Scientist: The target is an anti-sigma factor antagonist from an unclassified Amycolatopsis: METPRPDGTGPANDLLTVTRQSAGDGDVSVRARGEVDASTSPVLEDALTAELAGGPRRLTLDLDSVTFFSSAGISTLVTVQGRCADRGTRFVVLAPRRVRRVIGLAGIDRVVTVLDSGAPGPGGT

The starting nanobody, numbered sequentially along its chain, is: QVQLVESGGGLVQAGGSLRLSCAASGSISGIDLMGWYRQAPGKQRELVAAIFEGDNIFYADSVKGRFTLSRDNAKNTVYLQMNSLKPEDTAVYYCNVLKGRSYWGQGTQVTVSS

Here is the predicted structure of the unmutated complex.
């Protein structure tokens, strides 16, 4: 059976695009671009959950191109963290300062690993 | 280890109310999150409401204003007061604790008839 995957353009919602950046050696990286709110967060959650089906050792979500991040995004991060924890997948979120501020105010930074999206390129840990 | 006991589910008419409770016991220090998920038939499990350290409370947008999460710290129990229930709220509700890993209750059925 073939399950066509969108190329990261949200056909029902142009406010958020989610694309796989890389996959290999048990690591999967996904990038979101645009706005994460109640109408778009299901698209993000579905995309991340689909990547967990492959059983990766690490799932990275890059939010550097996200321009708006609401409480619905918080729900998505907490939910995906729980799913990753259950599967033994390490979940890491790369976020710009504007998104990290929202995450910090919500108090989830003890639950979800959040790093600066502008930090390391090739030398990142 | 963490043990979770849920109660309070049932059948209710649309517009009605139910109150769920979940008591945590065992190794309960250092809990990062305690709250409720739900899973409707054929759908994935979704976060409904959760309390984090520092008493920050999160609600899914679909329940905000209708559901209220509260905690009794002396009993390590959370309560989900569910008002103005809709048929779309029909699901198995699971208590969840995140403490290094996820711990889950057995689930309690909530059925909202029209």
């Amino acid at each position: 059976m073939e399950t066509p995957r969108p190329d990261g353009t949200g056909p029902a919602n142009d406010l958020l695009t989610v694309t796989r950046q890389s996959a290999g050696d048990g690591d999967v990286s996904v990038r979101a671009r645009g706005e994460v709110d109640a109408s778009t967060s299901p698209v993000l959650e579905d995309a991340l959950t689909a990547e967990l089906a492959g059983g990766p050792r690490r799932l990275t979500l890059d939010l550097d191109s996200v321009t708006f991040f609401s409480s619905a995004g918080i729900s998505t991060l907490v939910t995906v963290q729980g799913r990753c924890a259950d599967r033994g997948t390490r979940f890491v979120v790369l976020a710009p300062r504007r998104v990290r501020r929202v995450i910090g105010l919500a108090g989830i930074d003890r639950v979800v690993t959040v790093l600066d999206s502008g930090a390391p390129g090739p030398g990142g840990t | 280890q963490v043990q979770l006991v849920e109660s309070g589910g049932g059948l209710v008419q649309a517009g009605g109310s139910l109150r769920l409770s979940c008591a945590a016991s065992g190794s309960i220090s250092g809990i990062d999150l305690m709250g409720w998920y739900r899973q409707a038939p054929g759908k994935q499990r979704e976060l409904v409401a959760a309390i984090f350290e520092g008493d920050n409370i999160f609600y899914a947008d679909s329940v905000k204003g209708r559901f209220t999460l509260s905690r009794d710290n002396a009993k390590n129990t959370v309560y989900l007061q569910m008002n103005s229930l809709k048929p779309e709220d029909t699901a198995v509700y699971y208590c969840n604790v995140l403490k290094g890993r996820s711990y889950w209750g057995q689930g309690t059925q909530v059925t909202v008839s029209s």

Colleague: All structures and effects on binding here are computed predictions, not measurements.

Scientist: Is the interaction likely to be reinforced by S29F+L33I+F52L+N56F?

Colleague: No, likely undermined. Neither the starting nanobody nor this candidate, altered in binding loops CDR1 and CDR2, has a reliable placement on the target, so contacts cannot say why.

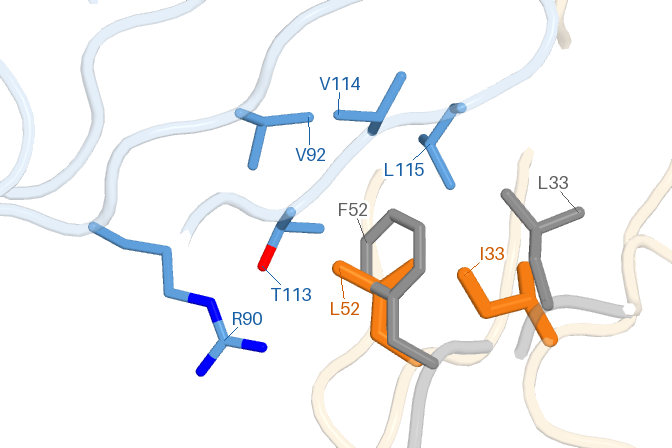
F52L and L33I near target Arg90, Val92 and Leu115, with the old binder overlaid on the new pose, old side chains gray, new ones orange and target residues blue. These views use one predicted model apiece and draw its polar contacts as dashes; the text goes by what most predictions agree on, which may be fewer bonds.

Scientist: Evaluate S102Q: better binder, worse, or equivalent?

Colleague: A far better predicted binder, and the new running best. The nanobody now docks convincingly. Its CDR3 Gln102 rests against target Gly82 and Asp86, hydrogen-bonding to the glycine's backbone and, through both side chain and backbone, to the aspartate. The amide probably reaches partners on this helix that serine cannot.

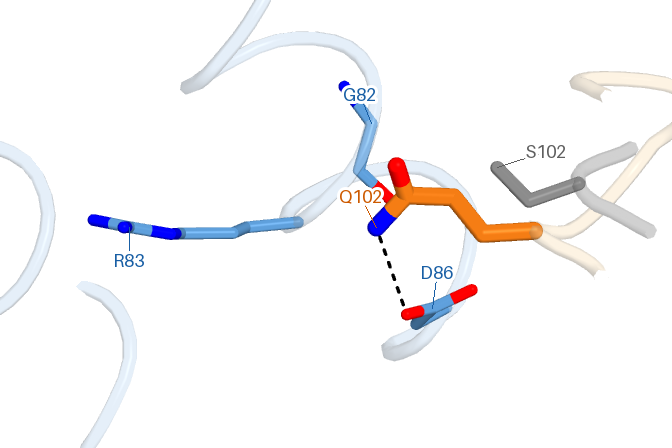
S102Q beside target Gly82, Arg83 and Asp86.

Scientist: How does E53S+D55G+N56K+G100D bind compared with the running best?

Colleague: More tightly, by prediction, so all four carry forward. In CDR2, Lys56 keeps asparagine's contact with target Gly107, adds Ala106 and hydrogen-bonds to the Leu105 backbone. Binder Ser53 gives up a salt bridge to target Arg110, while positions 55 and 100 make little or no contact. Lysine may drive the gain, but it is not isolated here.

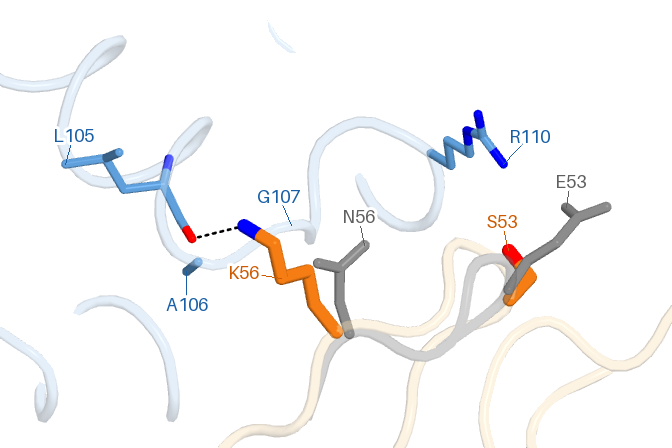
N56K and E53S with target Leu105, Ala106, Gly107 and Arg110.

Scientist: Is K56R+F58Y+L98Q+D100N enhancing, neutral or detrimental for affinity?

Colleague: Strongly detrimental in the prediction, with no dependable docking left. Beforehand, binder Phe58 lies against target Ser71, Ile74 and Ser75, and binder Leu98 grazes target Gly82 and Val111. Making both more polar could hurt, though no single mutation can be blamed.

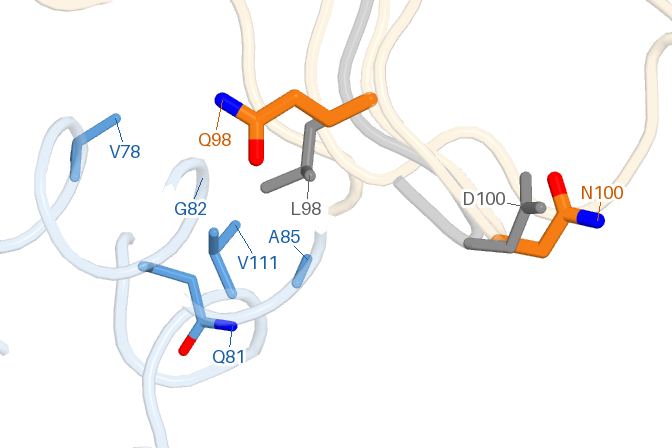
L98Q and D100N overlaid on the earlier pose, near target Gly82, Ala85 and Val111.

Scientist: Is S53N likely to reinforce the interaction?

Colleague: No, likely left as is, and Ser53 stays. Asparagine turns a glancing contact with target Arg110 into a hydrogen bond, which may only repay the cost of displacing water.

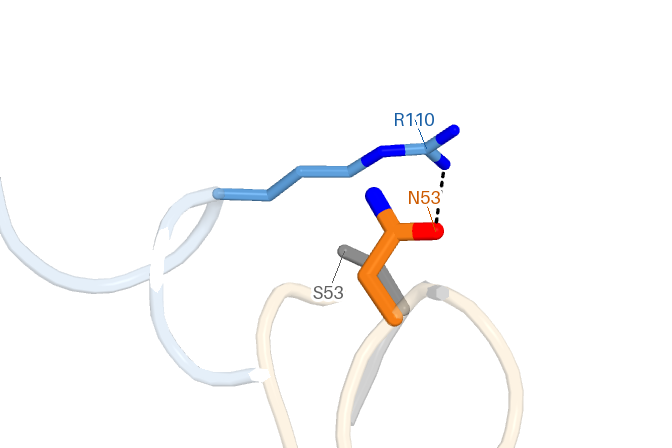
S53N beside target Arg110.

Scientist: Is S53E+D100G+R101G+Q102S better, worse or equivalent?

Colleague: A far worse binder, as modelled. The nanobody sits differently: its residue 102 leaves target Asp86 for Leu105, and its Glu53 meets target Ala38, Ser70 and Ser71. Losing the glutamine anchor is a plausible cause, given its earlier effect alone.

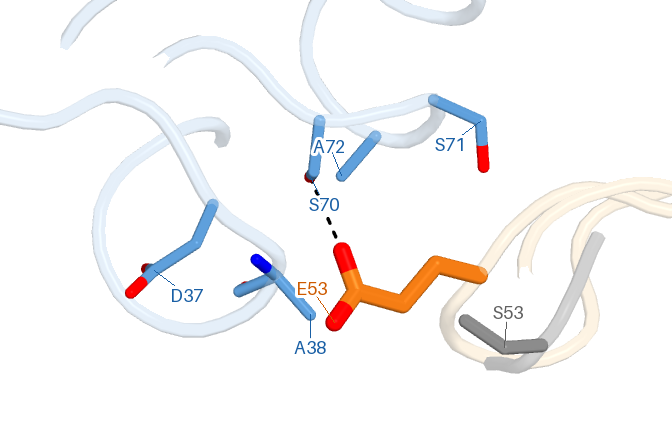
S53E near target Ala38, Ser70 and Ser71, with the old binder overlaid on the new pose.

Scientist: Describe how K56I binds relative to the running best.

Colleague: It is expected to bind more weakly. Isoleucine still touches target Gly107 but loses Ala106 and the Leu105 hydrogen bond, having no side-chain donor. A new contact between binder Phe52 and target Gly107 apparently cannot compensate.

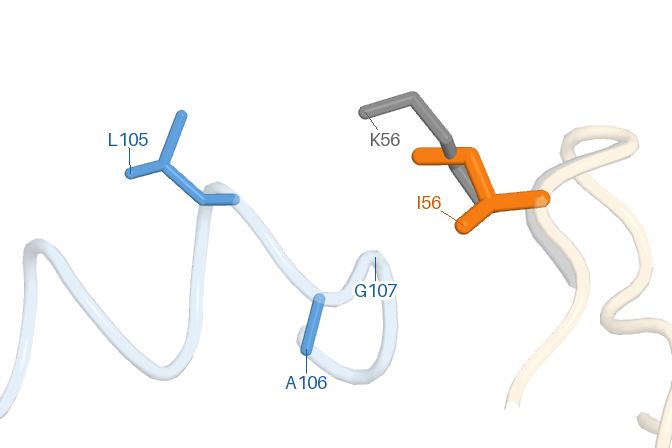
K56I with target Leu105, Ala106 and Gly107.

Scientist: How would you classify F52L+S53W+G54Q+D100W?

Colleague: Highly detrimental to predicted affinity, and the docking becomes uncertain. The candidate shrinks binder Phe52, which lies against target Val78, Ile108 and Val111, and enlarges three residues at the interface's edge. Crowding is possible, but there are no trustworthy contacts to confirm it.

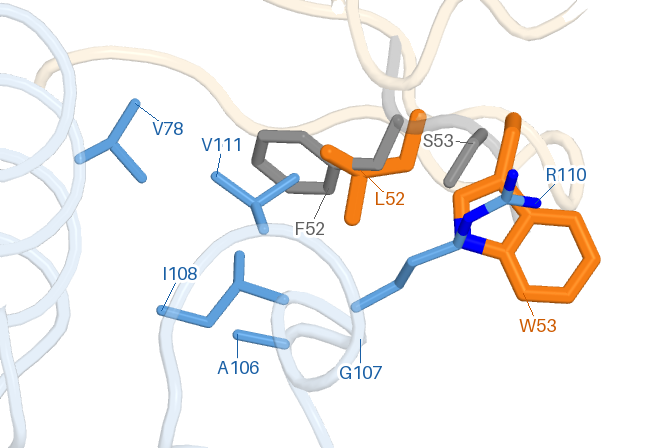
F52L and S53W near target Val78, Ile108, Arg110 and Val111.

Scientist: Is D32K likely to strengthen the interaction?

Colleague: Yes, likely strengthened, and it joins the running best. Both residues at this CDR1 position touch target Val111, so the contacts do not explain the gain. Lysine's longer hydrocarbon stem may suit valine better than a carboxylate does.

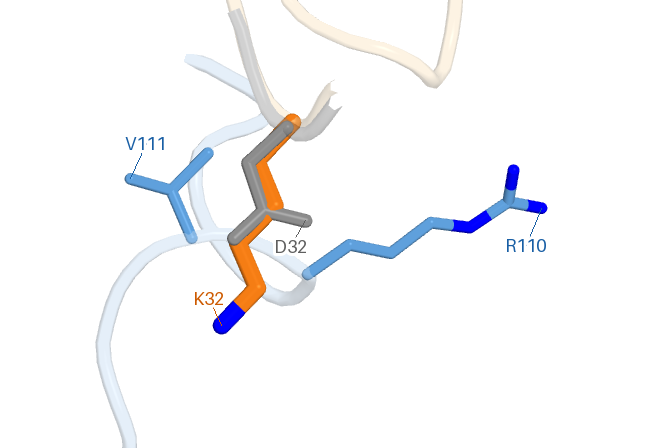
D32K beside target Arg110 and Val111.

Scientist: Evaluate F52W+F58W+D100N+R101K.

Colleague: A worse predicted binder. Binder Trp52 keeps the hydrophobic contacts and hydrogen-bonds to the backbone of target Ala106, while binder Trp58 bonds to target Ser71. However, the nanobody's Asp61 loses its own bond to that serine, and its Lys56 loses target Gly107. The larger rings may displace their neighbours; positions 100 and 101 remain peripheral.

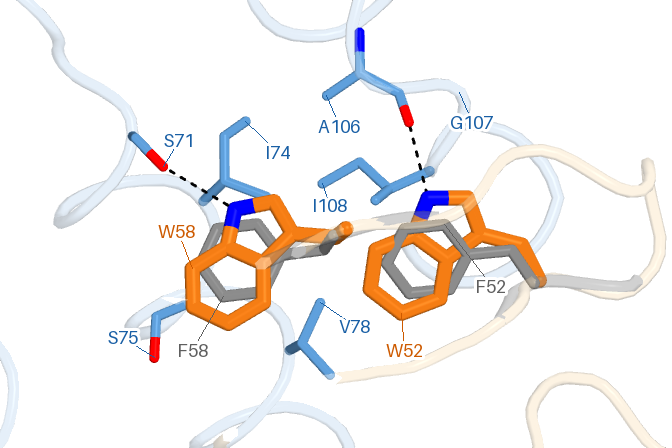
F52W and F58W with target Ser71, Ile74, Val78 and Ala106.

Scientist: How does K32S compare with the running best?

Colleague: It is predicted to bind much more weakly, with no convincing placement. Serine may be too small and polar to replace lysine against target Val111.

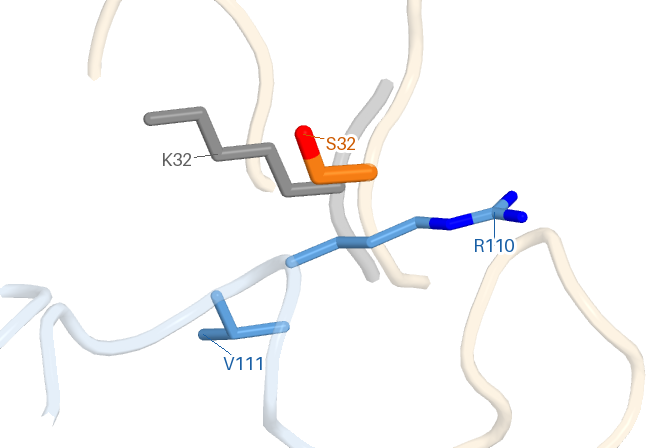
K32S overlaid on the earlier pose, beside target Arg110 and Val111.

Scientist: Classify K32L+F52I+R101Y+Q102E: enhancing, neutral or detrimental?

Colleague: Severely detrimental, as computed, leaving no reliable binding mode. Binder Glu102 would replace a hydrogen-bond donor with a negative charge beside target Asp86. Repulsion is plausible, but both binder residues resting on target Val111 change too.

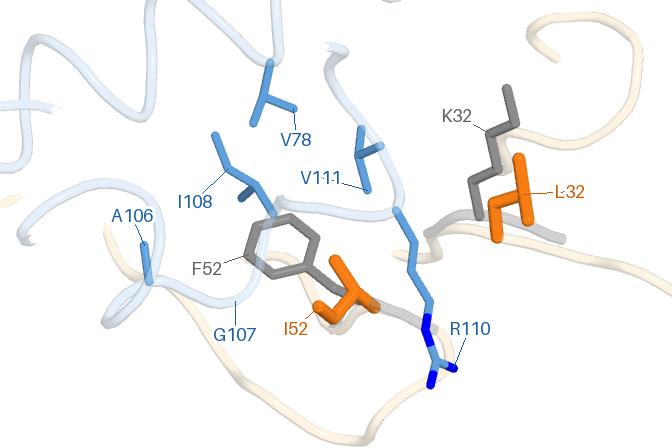
F52I and K32L overlaid on the earlier pose, near target Val78, Ile108 and Val111.

Scientist: Is the interaction likely to be reinforced by K56R?

Colleague: No, likely unchanged, so lysine stays. Arginine loses contact with target Ala106 but keeps Gly107 and the Leu105 backbone bond. Either long, positively charged donor seems to serve.

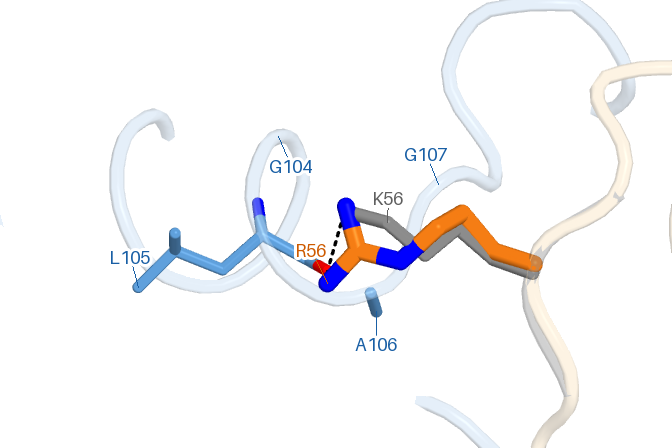
K56R with target Leu105, Ala106 and Gly107.

Scientist: Is F52L alone better, worse or equivalent?

Colleague: Equivalent in predicted binding, and phenylalanine is retained. Leucine keeps target Ile108 and Val111 and trades Val78 for Gly107, while binder Lys56 loses target Ala106. This hydrophobic patch apparently does not require an aromatic ring.

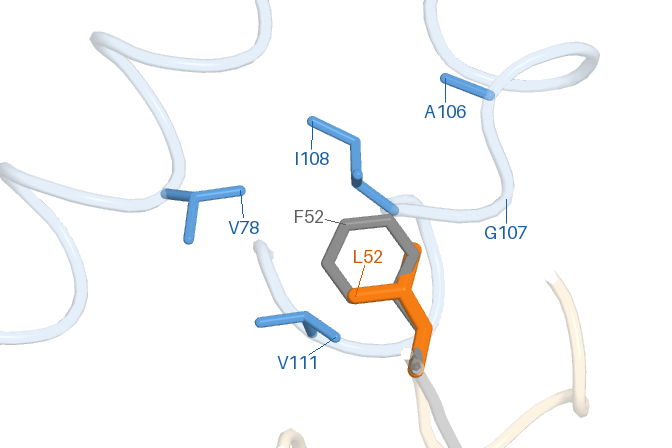
F52L among target Val78, Gly107, Ile108 and Val111.

Scientist: Describe how G54N binds.

Colleague: About as the running best does, by prediction, so it is not adopted. Glycine skims target Arg110, whereas asparagine hydrogen-bonds to the Gly107 backbone. Binder Lys56 meanwhile loses target Ala106, perhaps cancelling the benefit.

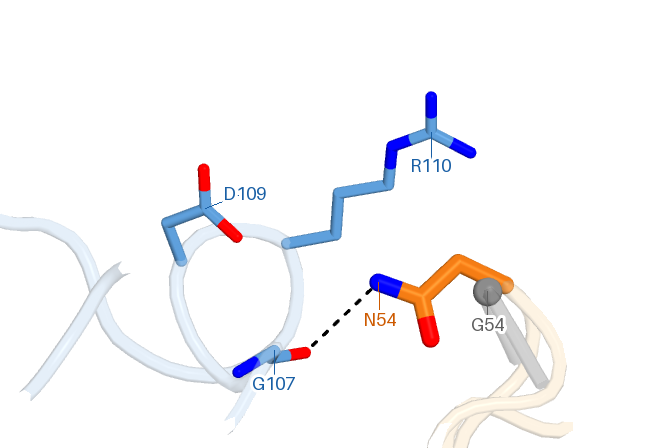
G54N near target Gly107, Asp109 and Arg110.

Scientist: What is the effect of K56Y on affinity?

Colleague: Strongly detrimental, as modelled. Tyrosine keeps target Ala106 but loses the Leu105 bond and Gly107, which binder Phe52 now touches. As with isoleucine, the missing backbone bond probably matters, and a rigid ring may fit this spot poorly.

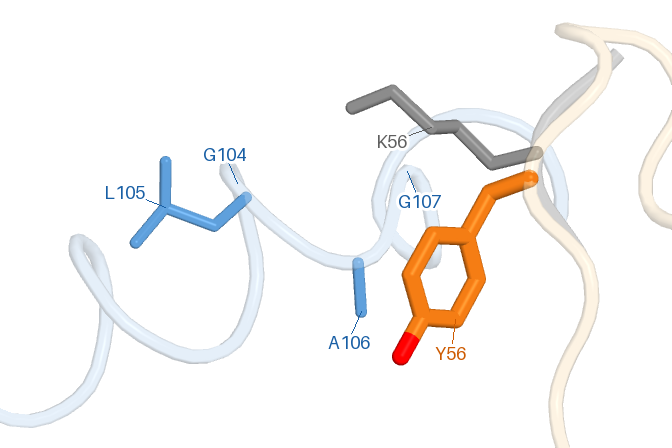
K56Y with target Leu105, Ala106 and Gly107.

Scientist: Is F52I+S53A+D100P+R101G likely to reinforce the interaction?

Colleague: No, likely much undermined. The nanobody shifts, its Ile52 holds only target Val78, and its Lys56 loses all three partners. Binder Pro100 brushes target Ser75, while positions 53 and 101 make no lasting contact. Isoleucine's branching or a reshaped CDR3 could be responsible.

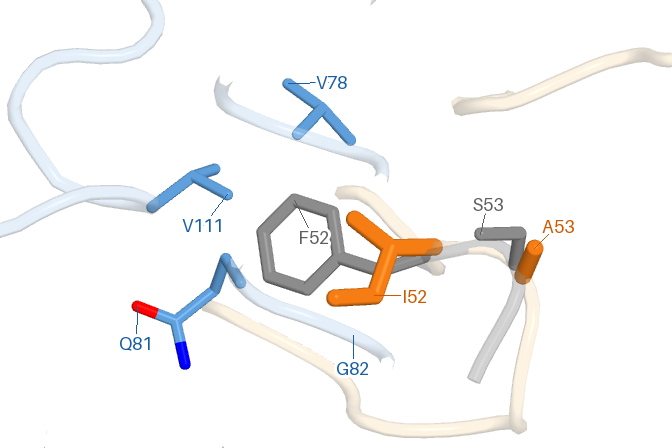
F52I and S53A near target Val78, Gln81, Gly82 and Val111, with the old binder overlaid on the new pose.

Scientist: Evaluate Q102N.

Colleague: An equivalent predicted binder, so glutamine stays. The shorter amide preserves the hydrogen bonds to target Gly82 and Asp86, suggesting that the amide matters more than its exact reach. Binder Tyr37 gains a bond to target Thr79, and binder Leu98 settles against target Gly82, without evident benefit.

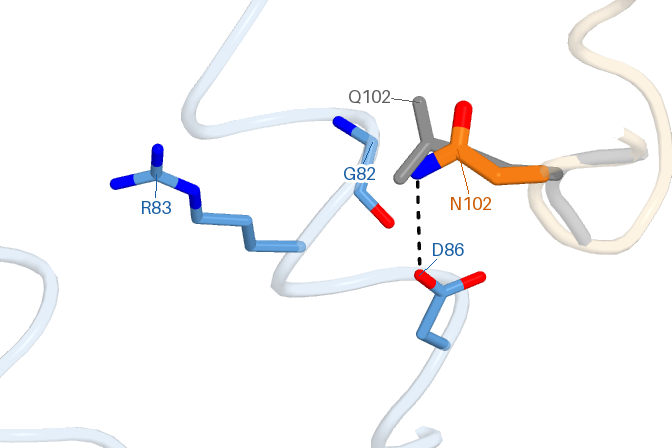
Q102N beside target Gly82, Arg83 and Asp86.

Scientist: How does K32V bind compared with the running best?

Colleague: About as tightly, by prediction, and lysine remains. Valine only grazes target Arg110 and Val111, while binder Leu98 closes onto target Gly82. Positive charge thus seems dispensable here; lysine and valine both offer more hydrocarbon than aspartate or serine.

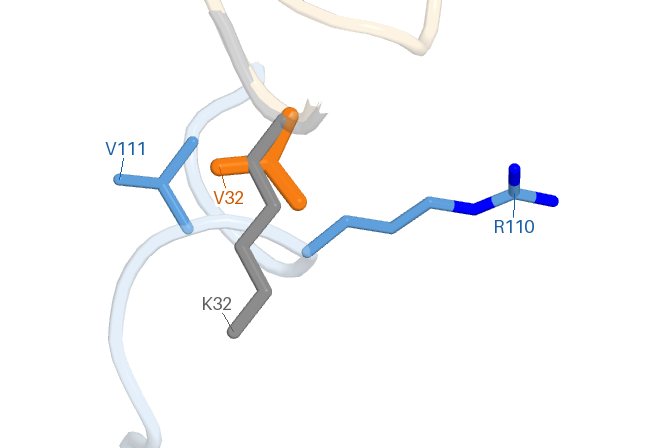
K32V beside target Arg110 and Val111.

Scientist: Which design is best overall?

Colleague: The one carrying D32K+E53S+D55G+N56K+G100D+S102Q, with a confidently modelled interface and far better predicted binding than the start: QVQLVESGGGLVQAGGSLRLSCAASGSISGIKLMGWYRQAPGKQRELVAAIFSGGKIFYADSVKGRFTLSRDNAKNTVYLQMNSLKPEDTAVYYCNVLKDRQYWGQGTQVTVSS

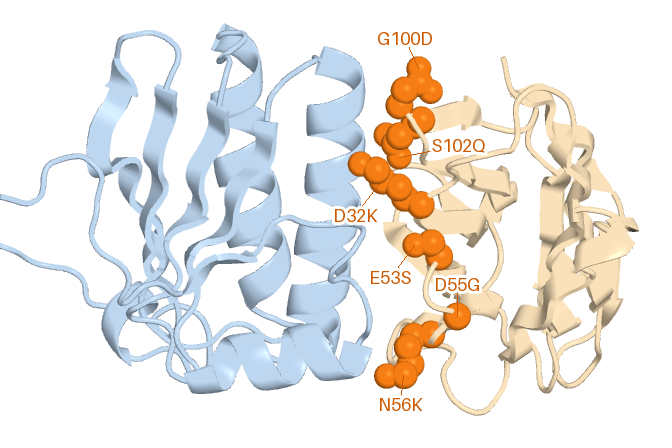
The final complex, with the target pale blue, the binder pale orange and side chains that differ from the start as orange spheres.

Scientist: What does this target want from a binder?

Colleague: The predictions favor two polar anchors: an amide, glutamine or asparagine, at binder position 102 for target Gly82 and Asp86, and lysine or arginine at 56 for the target's Leu105 backbone. They also favor phenylalanine or leucine at 52 against target Ile108 and Val111, and lysine or valine at 32 nearby. Binder Phe58 and framework Leu47 and Asp61 cover the target helix from Ser71 to Val78, though none is varied alone.

They argue against serine at 32 or 102, aspartate at 32, and isoleucine or tyrosine at 56. Paired tryptophans at 52 and 58, isoleucine at 52 and glutamate at 102 are suspect, but only from combined mutations. Extra hydrogen bonds from positions 53 or 54 bring no clear predicted gain, so preserving the anchors and the hydrophobic contacts comes first.